Sequence variants of a minibinder against a DUF951 family protein

Target, a DUF951 family protein: MYQVGNFVEMKKPHACTIKSTGKKANRWEITRVGADIKIKCSNCEHVVMMGRYDFERKMNKIID

Starting minibinder, 92 residues: GIIIIRYYKLGNKSVYQITKKNEILYIVTFKHNGKSKEVYVDFFKEDGKYFVSVAYKIKEGSKERRYFYPRKVKKSKFDETFNKILKEIENQ

In silico complex, binder last:
Amino acid sequence: MYQVGNFVEMKKPHACTIKSTGKKANRWEITRVGADIKIKCSNCEHVVMMGRYDFERKMNKIID
Amino acid sequence: GIIIIRYYKLGNKSVYQITKKNEILYIVTFKHNGKSKEVYVDFFKEDGKYFVSVAYKIKEGSKERRYFYPRKVKKSKFDETFNKILKEIENQ
């Protein structure tokens, strides 16, 4: 189960590169849980919004 | 912030109402023809704008359909939509 303040990994990372590692960012903070889910990239702070059940399909795992 | 959680029954539906400063979220659960259904109805204000979002899924046989209806609305439409959704929840 996921909640605001959790961090998640998505099945497909976005085009955002972490300077220290050279890897694509895939650590998202959940900032809103309602009928929609908002997630914010921990590296670039880009915000993505999607429907609750679409998020559940696209999420890979809860990191912490 | 202050969060108010109310739980109540509405016919065959169980309703969790979660009220925050800028949001009222309804989580409605019920059984229909032996199937469990869960509907999220979300009324919220963000950046001076009013939104209504509905998310639910229906499993029919081996298929599952997922729905999400986010809408930016005027305040007057917000109140109207709110009342319509409450009536629909009552009639399901």

The site centered on target Gly34 and Ala35, a loop flanked by the target's charged strand residues Arg32, Asp36 and Lys38, with target Met49 and the helix carrying target Arg52, Tyr53 and Arg57 nearby. The binder faced it with a β-sheet. All structures and outcomes came from computational prediction, and none was measured experimentally. Each mutant was compared with the template, the best design up to that point. Residues belong to the binder unless assigned to the target.

(1) D42Y replaced Asp42, which formed a salt bridge with target Arg32, hydrogen-bonded to the backbone of target Ala35 and lay near the like-charged target Asp36. The calculation strongly disfavored the mutant, and no reliable complex emerged. A bulky, neutral ring probably could not reproduce the short carboxylate's polar contacts.

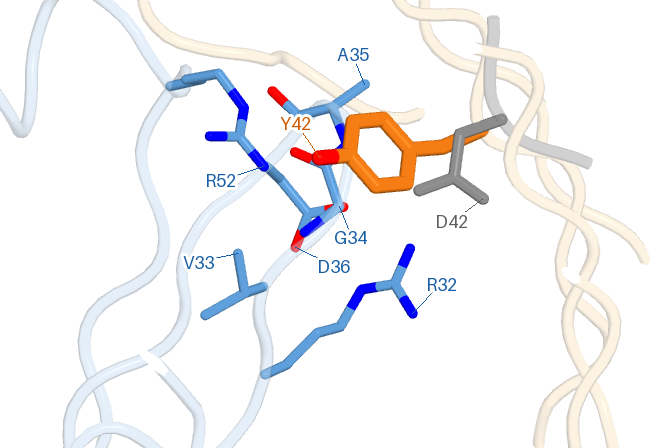
D42Y overlaid on the template's pose, with the old side chain in gray, the new one in orange and target residues, including Arg32, Ala35 and Asp36, in blue. Only one of the repeated predictions is pictured each time, with dashes for its possible hydrogen bonds; the text follows the consensus of the predictions, so the two can differ.

(2) D42Q/E46Y/R66E/F68L altered Asp42 and Glu46, the salt-bridge partners of target Arg32 and Lys38, along with Arg66, which grazed target Tyr53, and Phe68, which had no stable contact. The combination was heavily disfavored. Its placement was uncertain, plausibly because both ion pairs were removed, although no edit could be blamed individually.

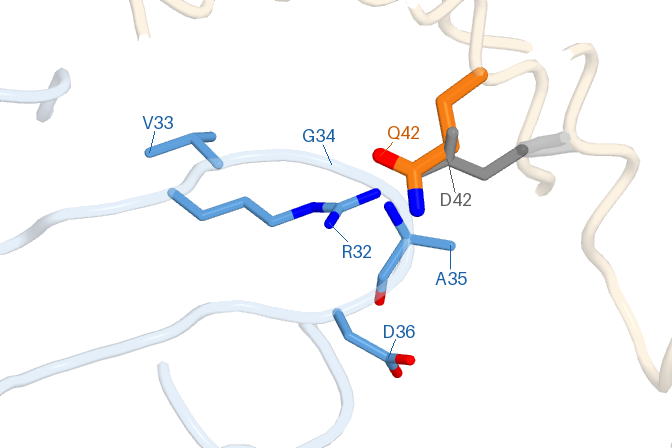
D42Q beside target residues Arg32 through Asp36.

(3) E38N/D42F changed two acids on strand 4: Glu38, hydrogen-bonded to target Tyr53, and Asp42, paired with target Arg32. This mutant was also strongly disfavored and had no well-defined binding mode. By analogy with mutant 1, the ring at position 42 may have been enough to cause this.

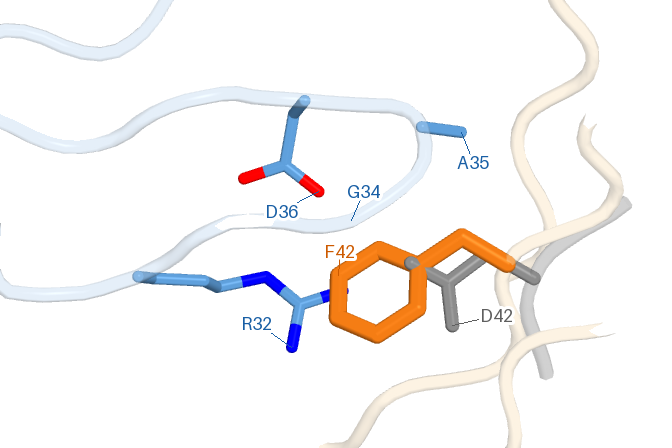
D42F overlaid on the template's pose near target Arg32, Ala35 and Asp36.

(4) R66D reversed the charge of Arg66 on strand 6, which only brushed target Tyr53. The calculation favored the mutant, and it became the template. Asp66 made no persistent target contact, so direct contacts did not explain the gain. Reduced repulsion from target Arg57 was one possibility.

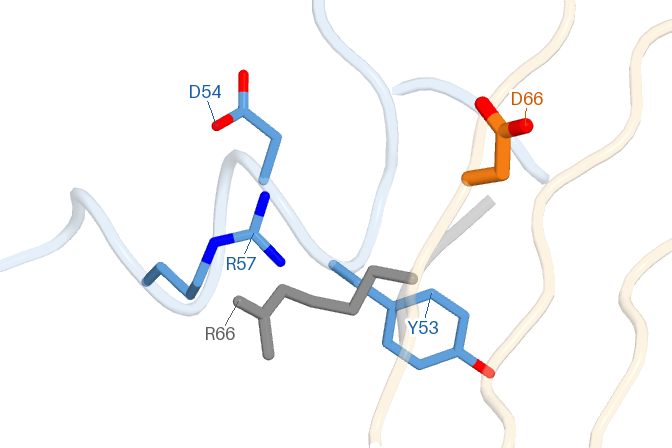
R66D with target Tyr53, Asp54 and Arg57.

(5) In E23Q/F44D/S53I/A55V, the replaced Glu23 had paired with target Arg32, and Phe44 had rested against the same arginine. Ser53 had hydrogen-bonded to target Asp36, and Ala55 had touched target Ala35 and Tyr53. The set was disfavored by a wide margin and could not be placed reliably. Branched side chains may have crowded the target loop, though the effects were not separable.

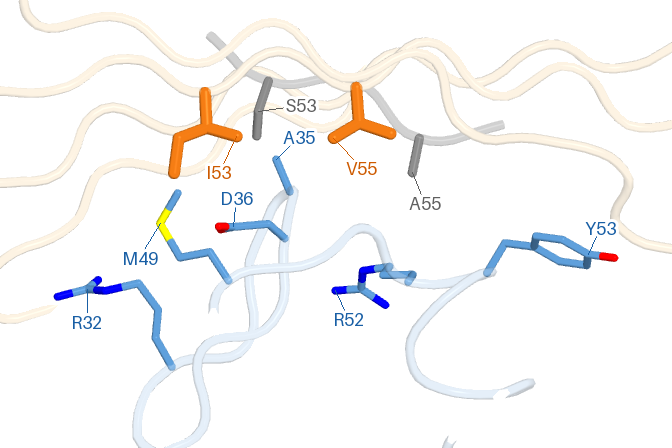
A55V and S53I with target Ala35, Asp36 and Tyr53.

(6) K57L substituted Lys57 on strand 5, which lay against target Tyr53. This single edit was strongly disfavored, leaving no dependable model of the complex. Lysine can lay its flexible chain and positive charge against an aromatic ring, a combination leucine presumably could not match.

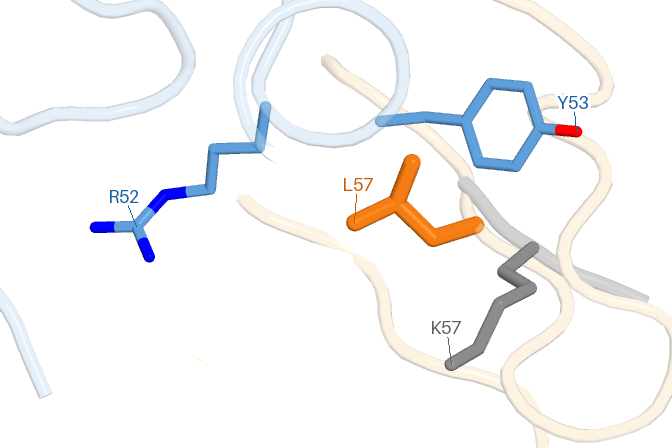
K57L next to target Arg52 and Tyr53.

(7) K57Y put an aromatic residue in place of the same neighbor of target Tyr53. The calculation heavily disfavored it. Tyr57 hydrogen-bonded to the backbones of target Ala35 and Arg52 and contacted target Arg52 and Tyr53, while Leu25 gained contact with target Gly34. However, Glu38, Tyr40 and Ala55 all lost their interactions with target Tyr53, which probably outweighed the additions.

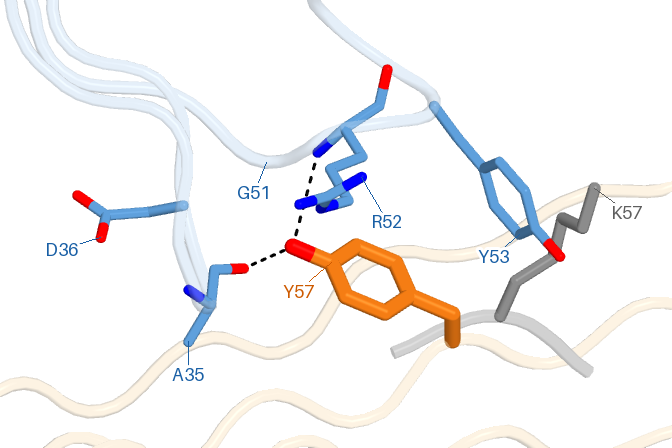
K57Y near target Ala35, Arg52 and Tyr53, with the template overlaid on the mutant's pose.

(8) E38H/F44Y/K57L/K72E affected Glu38 and Lys57, both touching target Tyr53, Phe44 beside target Arg32, and Lys72, which lacked a lasting contact. The mutant was strongly disfavored and its binding mode unresolved. K57L had produced the same result alone and may have accounted for it here.

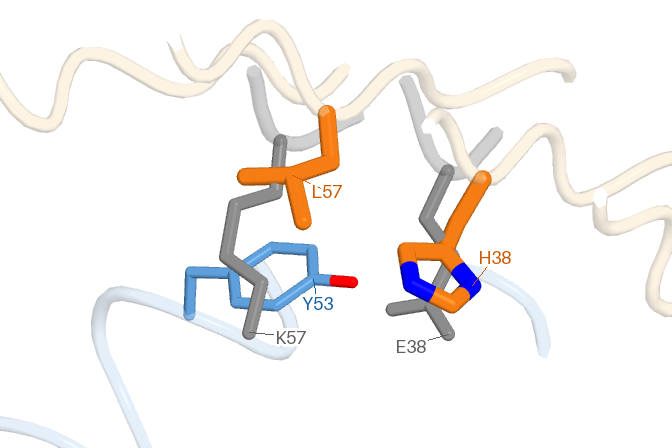
K57L and E38H around target Tyr53.

(9) E38R/V54S/A55Y/Y69R replaced Glu38, bonded to target Tyr53; Val54, which skimmed target Ala35; Ala55, which contacted both; and Tyr69, which leaned on target Met49. It was greatly disfavored, and no credible complex formed. A tyrosine too large for the space at position 55 was one of several possible causes.

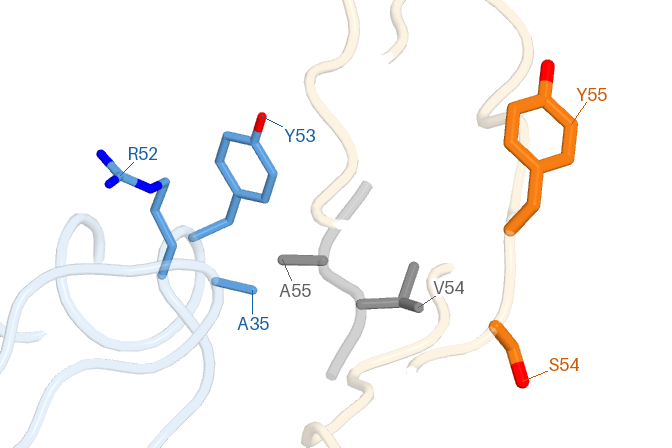
A55Y and V54S overlaid on the template's pose with target Ala35, Arg52 and Tyr53.

(10) R65Y/Y69L edited strand 6, where Arg65 sat near the like-charged target Arg57 and Tyr69 touched target Met49. The calculation strongly disfavored the pair and left the binder's position uncertain. Losing the ring at position 69 may have cost more than any relief of repulsion, but neither edit was tested alone.

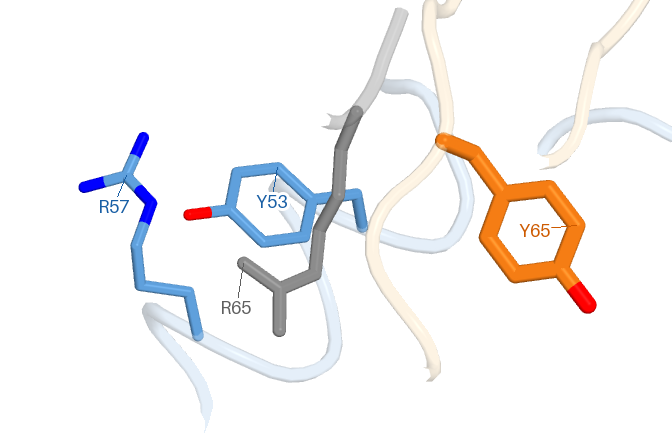
R65Y with target Tyr53 and Arg57.

(11) E46V/K57L/R65S/Y67W changed Glu46, Lys57 and Arg65, which lay by target Lys38, Tyr53 and Arg57, respectively, and Tyr67, which covered target Asp36, Met50 and Gly51. This mutant was heavily disfavored, with no trustworthy placement. Since it included K57L, it revealed little about the other edits.

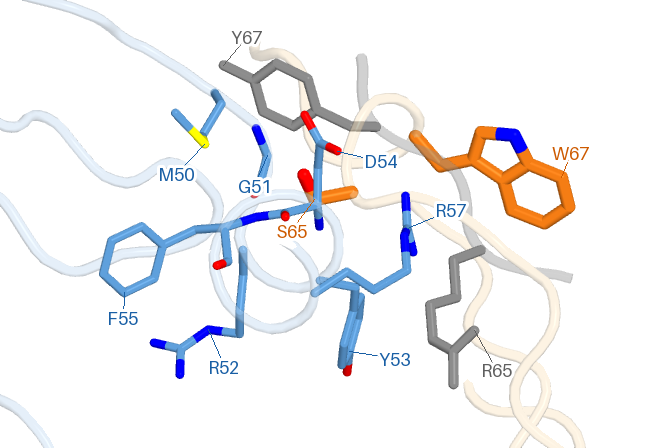
Y67W and R65S overlaid on the template's pose near target Met50, Gly51 and Arg57.

(12) F44Y/K57V exchanged Phe44, set against target Arg32, and Lys57, set against target Tyr53. The pair was disfavored by a large margin. Tyr44 and Val57 kept those same partners, so the contacts offered no explanation. Mutants 6 and 7 suggested loss of the lysine as the likelier cause.

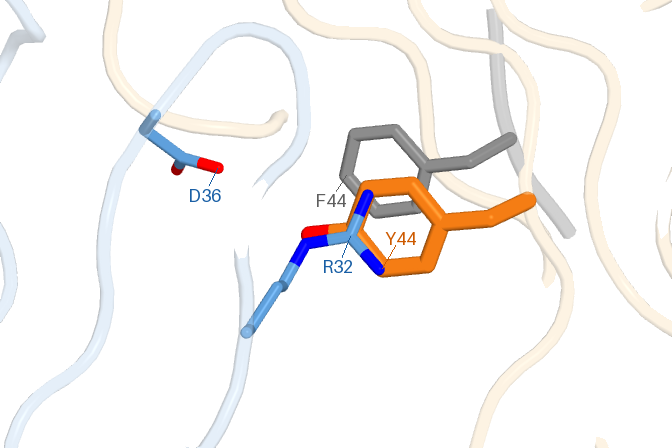
F44Y beside target Arg32 and Asp36.

(13) D42Q/F44Q replaced two partners of target Arg32, of which Asp42 also contacted target Gly34 and Ala35. The calculation strongly disfavored the mutant and gave no reliable complex. Glutamine cannot form a salt bridge, and the similar results for tyrosine and phenylalanine suggested that position 42 needed its charge, although F44Q may have contributed.

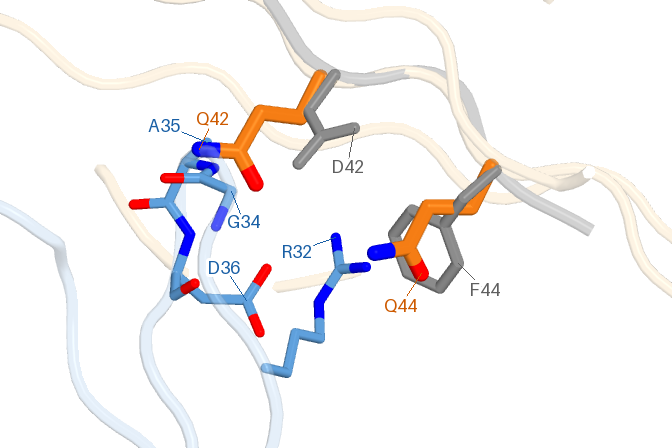
D42Q and F44Q overlaid on the template's pose with target Arg32, Gly34, Ala35 and Asp36.

(14) E46D/P70M shortened Glu46, the partner of target Lys38, and replaced Pro70, which touched target Met49. Favored by the calculation, this mutant became the template, with R66D retained. Asp46 had no stable contact, whereas Met70 lay against target Asp36. Removing a proline may have regularized strand 6 enough to offset the lost salt bridge, but the edits were not separated.

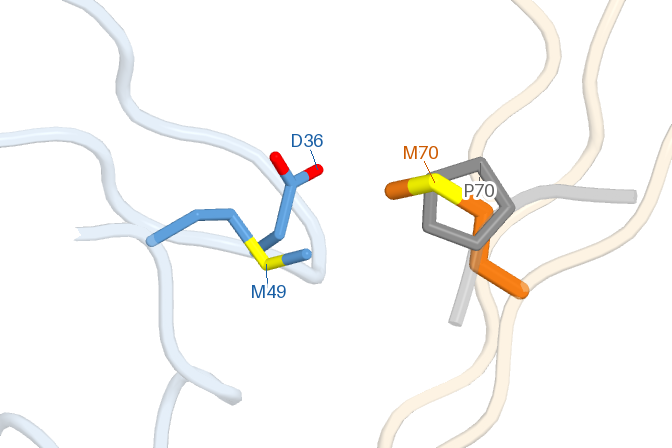
P70M with target Asp36 and Met49.

(15) Y16K/E23Q/D46E/F68W altered Tyr16 and Asp46, neither in regular target contact; Glu23, paired with target Arg32; and Phe68, which by now touched target Asp36, Met49 and Gly51. The calculation favored the mutant, and all four edits entered the template. Gln23 hydrogen-bonded to the backbone of target Val33, Glu46 restored the bridge to target Lys38, and Trp68 extended the ring's contacts to target Met50. Leu25 gained contact with target Gly34, while Lys16 stayed unengaged. Any of these new interactions could have contributed.

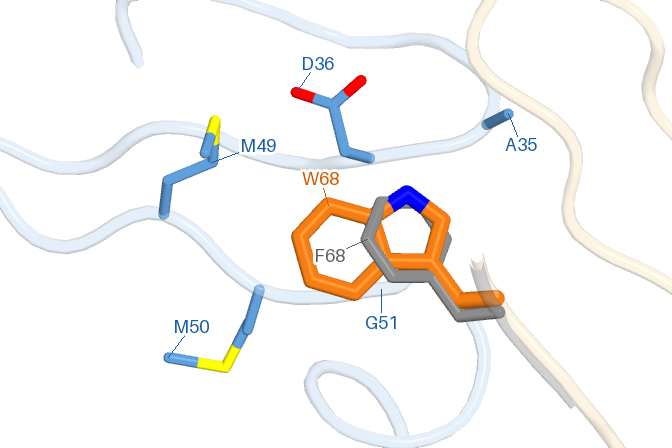
F68W with target Asp36, Met49, Met50 and Gly51.

(16) S53D/Y56V/K57A/D66E changed Ser53, hydrogen-bonded to target Asp36, and three neighbors of target Tyr53: Tyr56, marginally in contact, Lys57, and Asp66, which now also paired with target Arg57. The set was strongly disfavored. Val56, Ala57 and Glu66 kept their predecessors' partners. Asp53 bridged to target Arg32 and bonded to the backbone of target Asp36, but approached that residue's negative charge. This repulsion, loss of Lys57 or both may have been responsible.

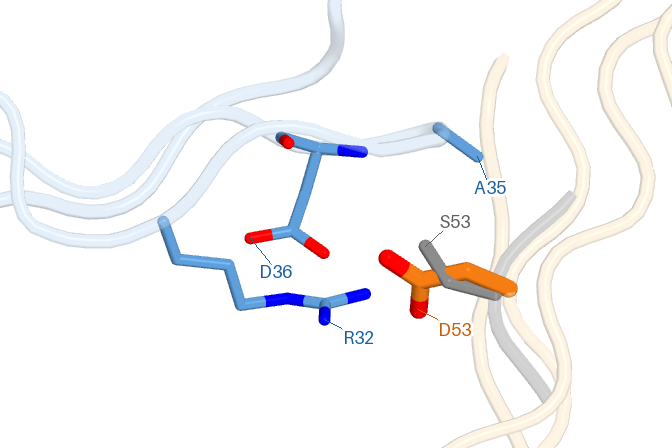
S53D among target Arg32, Ala35 and Asp36.

(17) L25N/Y40E/F44N/E46Q replaced Leu25, resting on target Gly34; Tyr40, spanning target Ala35, Arg52 and Tyr53; Phe44, beside target Arg32; and Glu46, paired with target Lys38. The calculation heavily disfavored the mutant, and no clear binding mode remained. The combined loss of nonpolar surface and a salt bridge was the likely reason.

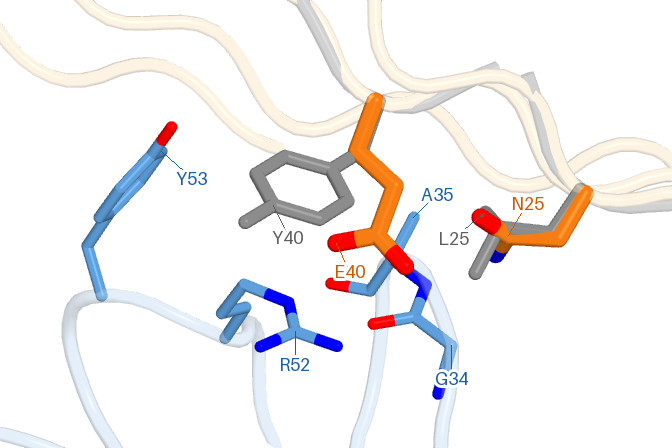
Y40E and L25N overlaid on the template's pose with target Gly34, Ala35, Arg52 and Tyr53.

The best design overall was mutant 15: GIIIIRYYKLGNKSVKQITKKNQILYIVTFKHNGKSKEVYVDFFKEDGKYFVSVAYKIKEGSKERDYWYMRKVKKSKFDETFNKILKEIENQ

It differed from the start by Y16K/E23Q/R66D/F68W/P70M, position 46 having returned to glutamate. The calculation strongly favored it over the starting design and modelled its interface with confidence.

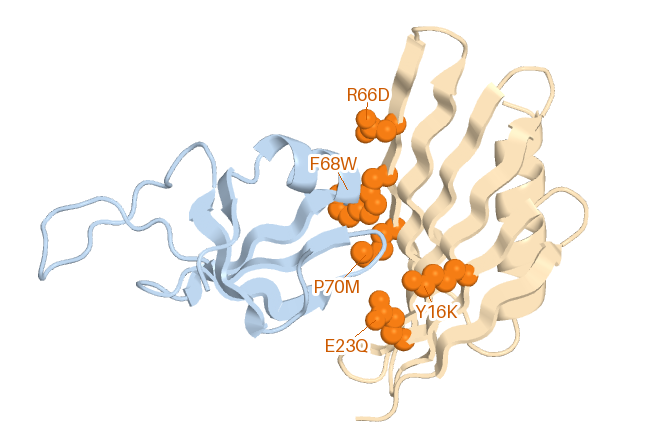
The final complex, with the target in pale blue, the binder in pale orange and side chains that differ from the start as orange spheres.

Overall, the predictions favored a sheet that held both the target's Gly34–Ala35 loop and its Tyr53. Single edits gave the clearest support to aspartate at position 42, facing target Arg32 and the loop backbone, lysine at 57 against target Tyr53, and aspartate over arginine at 66, near target Arg57. Combined edits and modelled contacts pointed, less directly, to glutamates at 38 and 46 for target Tyr53 and Lys38, small residues at 53 and 55, and nonpolar or aromatic cover from Leu25, Tyr40 and Phe44. The preferred design also placed Gln23 at the backbone of target Val33, and Trp68 and Met70 over target Asp36 and Met49. The predictions argued against neutral replacements for Asp42 or Lys57, even ones that added contacts, and more tentatively against bulk at 53 and 55, an acid at 53, or small polar residues in place of the rings at 40 and 44.